The target is a gamma-glutamylcyclotransferase from Bradyrhizobium. The binding site spans several strands and a neighbouring helix, with hydrophobic side chains bordered by charged ones.

Target sequence: MRWTRFDQGCDRGRANSVDWFFFENGNGYSFSMAERVTVFFYGLFMDPEGLEAKGLRPANVRQAYIERFALRLGDRATLLADPDGRVYGTTATLTHGELDRLFSGPSVAAYRPEPVLVQFANGTAELALCFNLPTISQAKTTNPSYAADLRAVARKMGLPESYVASIGKQGVRAMAPSRDAGSAS

The starting design, a 65-residue minibinder with two helices: MSERERERLRRILRQLEILVYIVKYVLRKYRREPGDEERAYLLRALVKAREAAAEVIEAILEEGR

All structures and outcomes here come from computational predictions of the complex, not from measurements. Substitutions are always in the binder, and each design is made from and compared with the best design so far.

## Design 1

What happens with Q to K at position 15, Y to Q at 25 and A to T at 53?

Result: Predicted affinity is far lower. Originally, binder Q15 hydrogen-bonds to the backbone of target L127, and binder Y25 rests on target R112 and P113. The variant cannot be placed reliably, so its contacts are unknown.

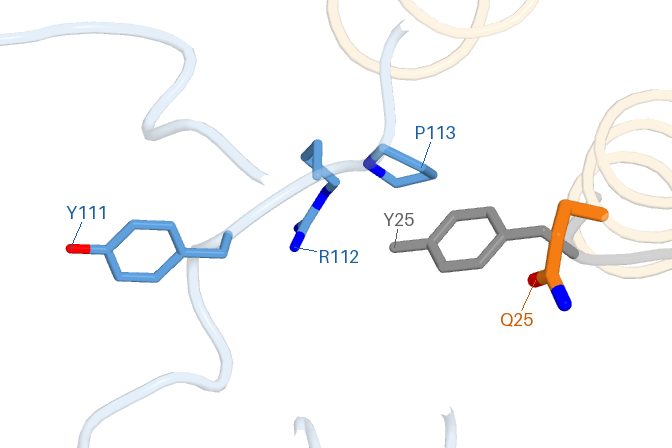
Y to Q at position 25, overlaid on the earlier pose near target R112 and P113, with the old side chain gray, the new orange and the target blue. Throughout, dashed lines are the polar contacts of just the one model drawn; the description keeps to bonds found in a majority of the models.

## Design 2

How about Y to L at position 21, Y to W at 25 and A to M at 52?

Result: The design ranks far lower. The binder shifts, and its L21 gives up the tyrosine's contacts with target L99, P113, L129 and F131. Binder W25 takes over part of this hydrophobic patch and M52 reaches target L117, apparently without compensating.

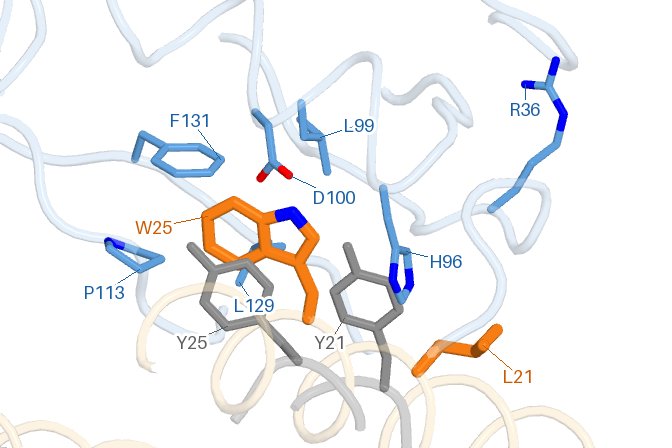
Y to L at position 21 and Y to W at 25, in the new pose near target H96, L99 and F131.

## Design 3

On the second helix, what do A to K at position 45, K to L at 48 and V to G at 56 do?

Result: Predicted affinity is much lower. Binder K45 gains a salt bridge to target E114, but L48 only grazes target P115. Glycine may also destabilize the helix, though no substitution is isolated.

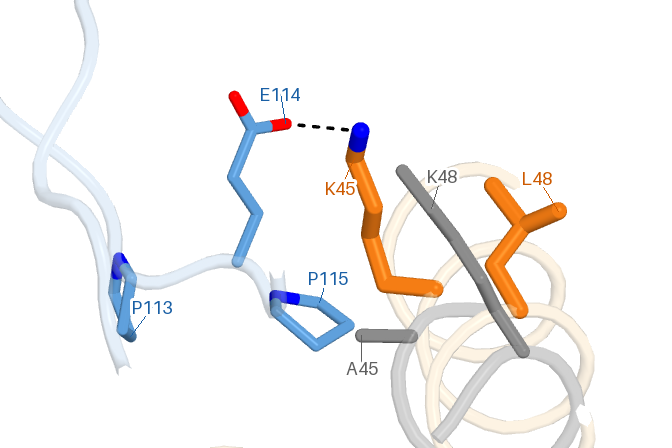
A to K at position 45 and K to L at 48, beside target E114 and P115.

## Design 4

What follows from Y to F at position 21, K to I at 48 and A to F at 53?

Result: It ranks lower. Binder F21 keeps most of the tyrosine's contacts, while F53 finds no steady partner. The pose moves and binder K24 loses its salt bridge to target E35, which may contribute.

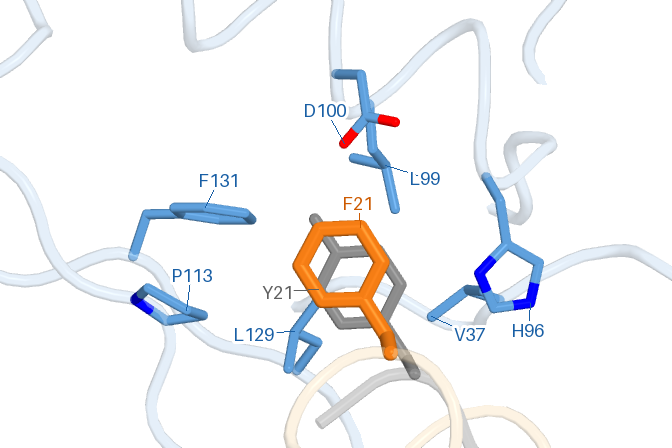
Y to F at position 21, among target V37, H96, L99 and F131.

## Design 5

What does R to Y at position 28 do alone?

Result: Predicted affinity is far lower. The arginine forms a salt bridge with target D100, which the neutral tyrosine hardly reaches, and the binder shifts. Losing that polar contact with nothing to replace it is a likely cause.

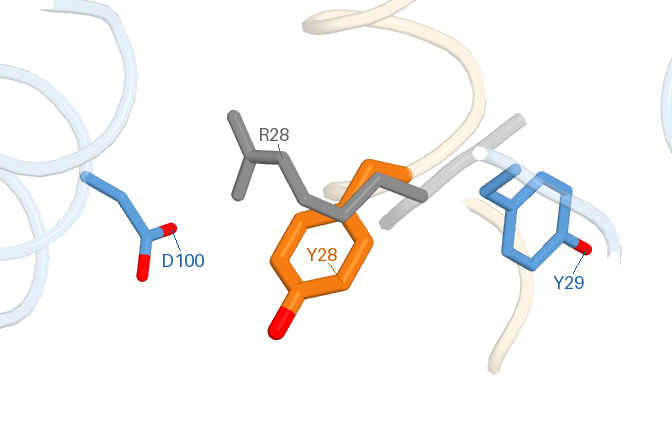
R to Y at position 28, in the new pose near target Y29 and D100.

## Design 6

Does Y to F at position 41 matter?

Result: The ranking is about the same. The ring still lies against target R112 and adds target E114 and P134, suggesting that the hydroxyl is dispensable. The starting design remains the best so far.

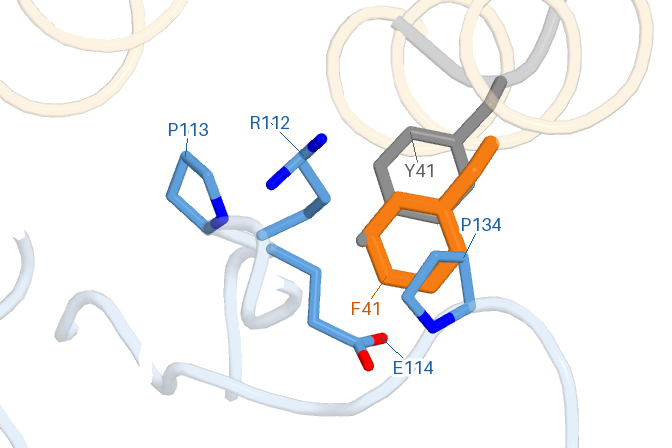
Y to F at position 41, beside target R112, E114 and P134.

## Design 7

What about I to S at position 22, E to K at 38 and A to V at 49?

Result: This design ranks much lower and has no dependable pose. Binder I22 originally touches target L129, and E38 pairs with target R112. Lost hydrophobic surface or repulsion between lysine and arginine could each contribute.

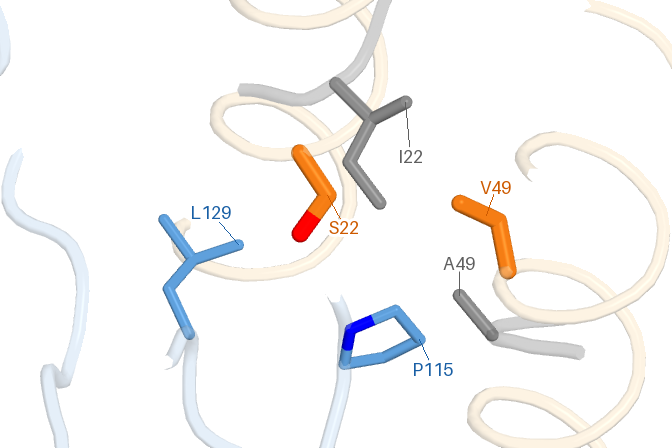
I to S at position 22 and A to V at 49, overlaid on the earlier pose near target P115 and L129.

## Design 8

How does I to T at position 18 fare?

Result: Predicted affinity is far lower. Isoleucine lies across target strand residues V37, L127, A128 and L129, whereas threonine keeps only the leucines. A smaller, more polar side chain probably suits this surface poorly.

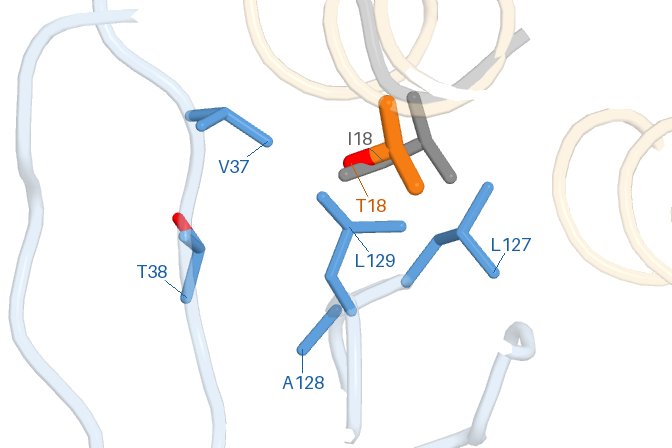
I to T at position 18, in the new pose near target V37, L127 and L129.

## Design 9

What comes of Y to F at position 25, A to S at 49 and A to V at 52?

Result: The combination ranks lower. Binder F25 keeps target P113 but loses R112, while binder V52 adds target L117. Binder S49 puts a polar group against target P115; which change is responsible remains unclear.

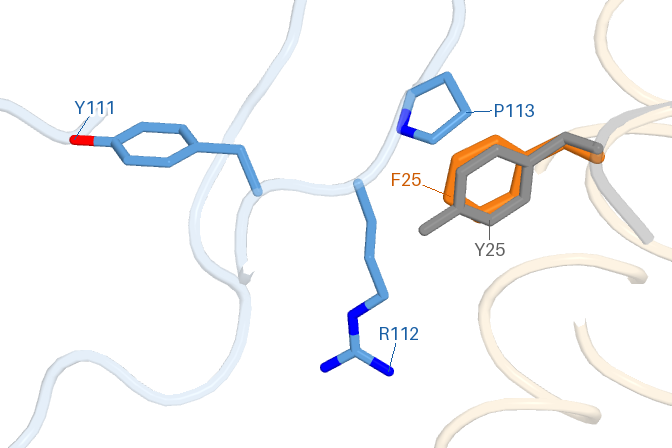
Y to F at position 25, in the new pose near target R112 and P113.

## Design 10

What happens with R to H at position 11, Y to V at 25 and K to L at 48?

Result: Predicted affinity is much lower. The smaller binder V25 no longer reaches target R112. As the pose shifts, binder Y21 leaves target P113 and F131, and binder R14 loses its salt bridge to target E126. These losses plausibly outweigh the new packing elsewhere.

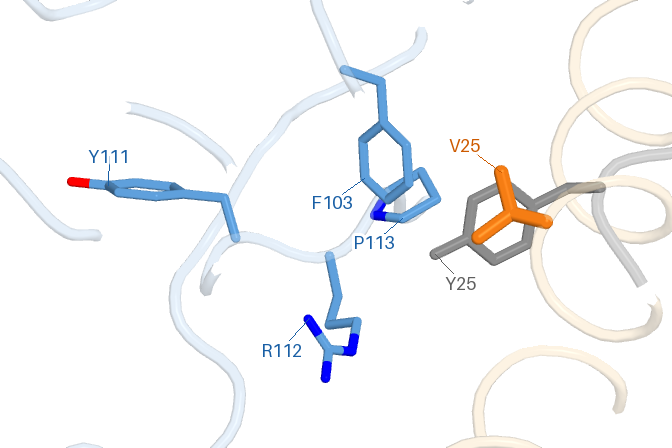
Y to V at position 25, beside target R112 and P113.

## Design 11

How about R to S at position 11, Q to Y at 15 and E to L at 17?

Result: It ranks far lower, with no trustworthy placement. Of these first-helix residues, only Q15 originally makes substantial contact, at target E126 and L127. Tyrosine may be too bulky there, but its effect is not isolated.

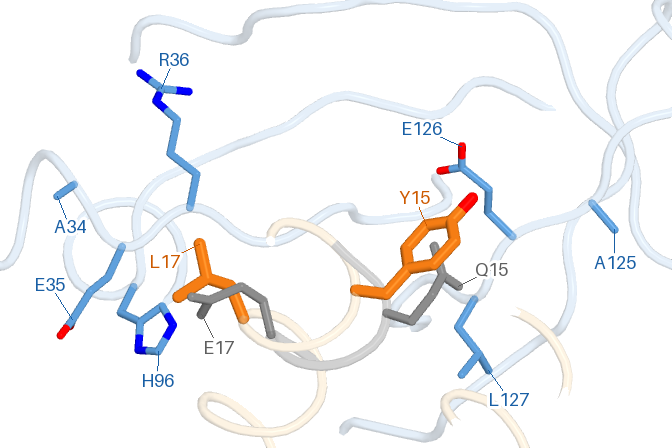
E to L at position 17 and Q to Y at 15, overlaid on the earlier pose near target R36, E126 and L127.

## Design 12

What does Q to N at position 15 do?

Result: Predicted affinity is essentially unchanged, and the substitution is not kept. The shorter amide trades packing against target E126 for L127 and still hydrogen-bonds to the L127 backbone, which may explain the tolerance.

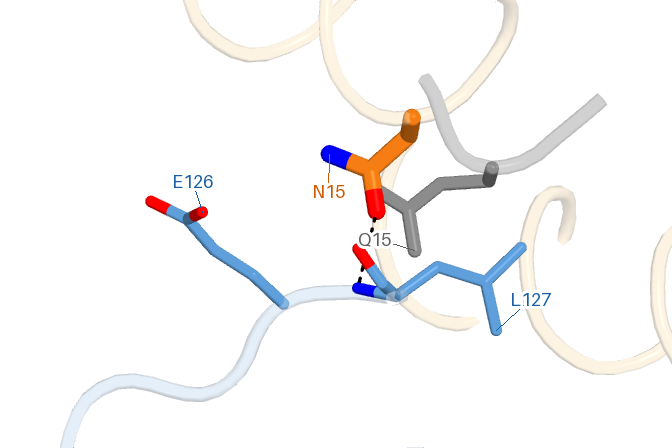
Q to N at position 15, beside target E126 and L127.

## Design 13

What follows from Q to D at position 15, E to S at 17 and R to H at 28?

Result: The design ranks far lower, and its pose is uncertain. Aspartate lacks the amide's hydrogen-bond donor and could repel target E126. Histidine, being mostly neutral, is unlikely to preserve the salt bridge to target D100.

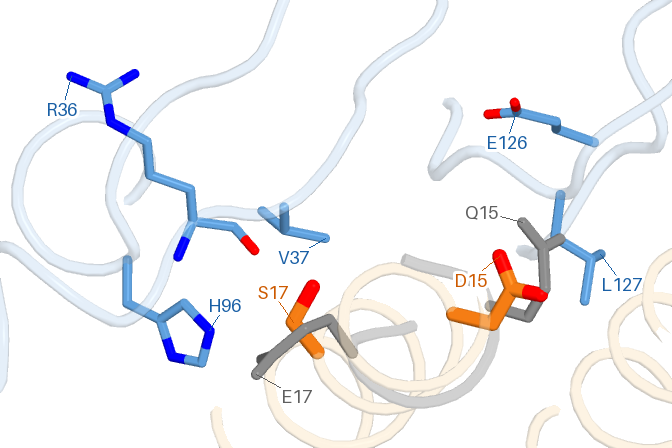
E to S at position 17 and Q to D at 15, overlaid on the earlier pose near target R36, E126 and L127.

## Design 14

How does Y to N at position 41 fare?

Result: Predicted affinity is lower. The tyrosine rests on target R112, whereas asparagine makes no lasting contact and the binder moves. Since phenylalanine is tolerated, the ring seems to be what matters.

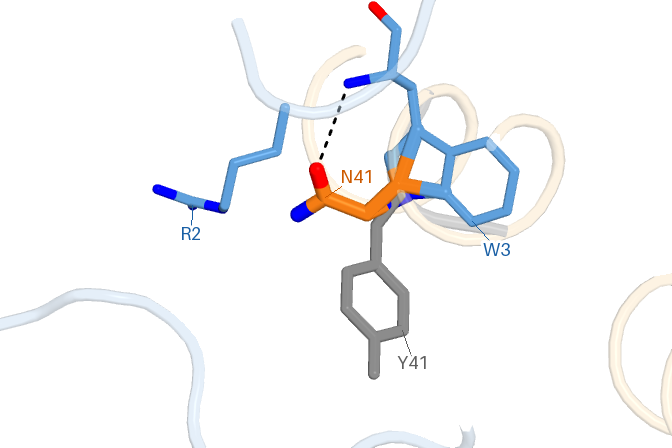
Y to N at position 41, in the new pose with target R2 and W3.

## Design 15

What about Y to D at position 21, R to N at 28 and Y to F at 41?

Result: It ranks higher, and all three substitutions carry forward. Binder D21 gives up most of the hydrophobic patch. Binder N28 exchanges the salt bridge to target D100 for hydrogen bonds to target H96 and the F31 backbone, while binder F41 stays on target R112.

The pose shifts, bringing binder L19 and I22 onto target L127. This rearrangement may offset the lost contacts, though no single substitution can take the credit.

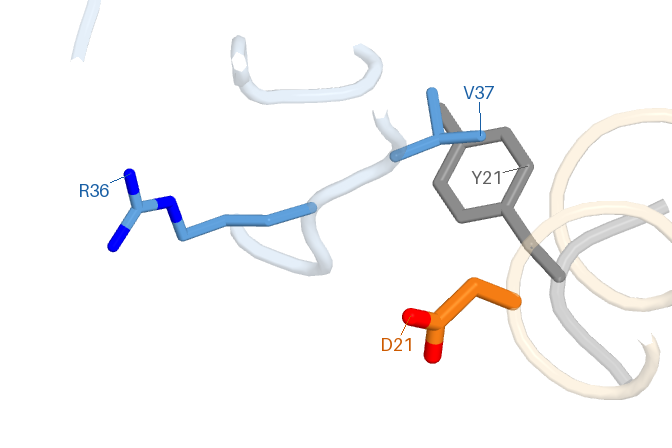
Y to D at position 21, in the new pose near target R36 and V37.

## Design 16

What does I to L at position 18 do?

Result: Predicted affinity is higher, making this the best design so far. Leucine keeps the contact with target E126 but releases L127, which binder A53 and V56 now touch. Binder Q15 adds a hydrogen bond to the backbone of target A125. Leucine's different branching may let both helices settle against this strand.

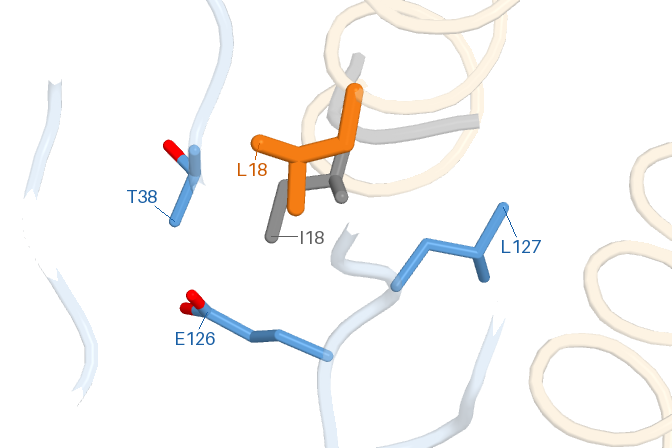
I to L at position 18, beside target T38, E126 and L127.

## Design 17

What comes of Q to N at position 15, P to G at 34 and A to V at 52?

Result: The combination ranks far lower. Binder N15 keeps the backbone hydrogen bonds and V52 stays on target L117, so local contacts explain little. The pose shifts, and binder Y25 loses target P113. Glycine in the binder's loop might loosen the helix pair.

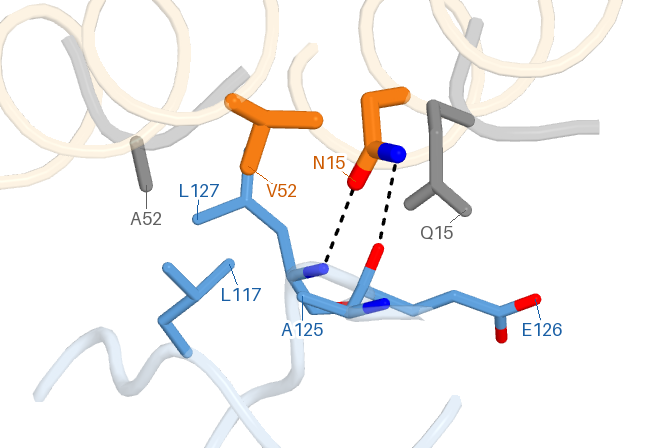
Q to N at position 15 and A to V at 52, near target L117, A125 and L127.

## Design 18

Does R to K at position 31 matter?

Result: Predicted affinity stays about level, and the substitution is not kept. Both side chains are positive and only brush the target around Y29, so probably little is at stake.

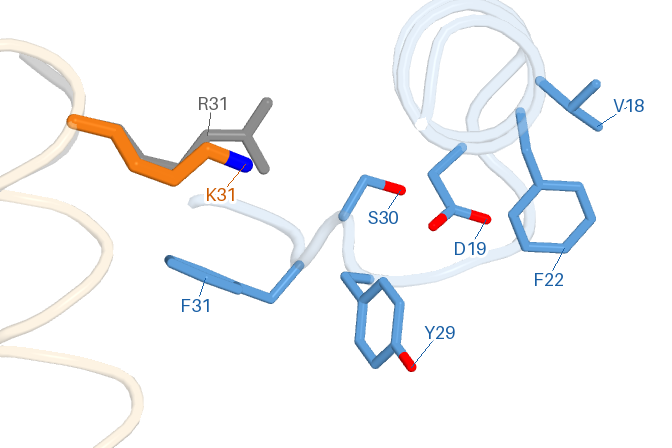
R to K at position 31, near target F22, Y29 and S30.

## The overall best and its interface

The best overall is design 16: MSERERERLRRILRQLELLVDIVKYVLNKYRREPGDEERAFLLRALVKAREAAAEVIEAILEEGR

It carries I to L at position 18, Y to D at 21, R to N at 28 and Y to F at 41. It ranks higher than the start, and its interface is predicted with confidence.

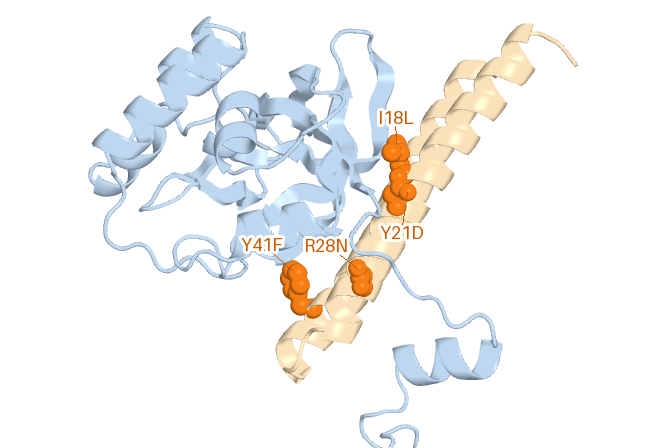
The final complex, with the target pale blue, the binder pale orange and side chains that differ from the start as orange spheres.

The predictions favor an aromatic ring on the target patch formed by V37, H96, L99, P113, L129 and F131. Binder Y21 supplies it at the start, and Y25 in the final pose. They also favor aliphatic side chains at binder positions 18, 19 and 22 along target strand residues 126 to 129. On the second helix, small nonpolar residues at 49, 52, 53 and 56 cover target P115, L117 and L127, and a ring at 41 rests on target R112.

Around this core, the favored design has an amide at position 15 for the backbone of target A125 and L127, and another at 28 for target H96. Charges are complementary: binder R14 meets target E126, binder K29 and R32 meet D100, binder E38 meets R112, binder K48 meets E114, and binder E55 meets R68.

The predictions disfavor threonine at binder position 18, tyrosine at 28 and asparagine at 41, each tested alone in the starting design. Charged or bulky residues at 15, small ones at 22 or 25, a positive charge at 38 and added glycines also look best avoided, though that evidence comes only from combined substitutions.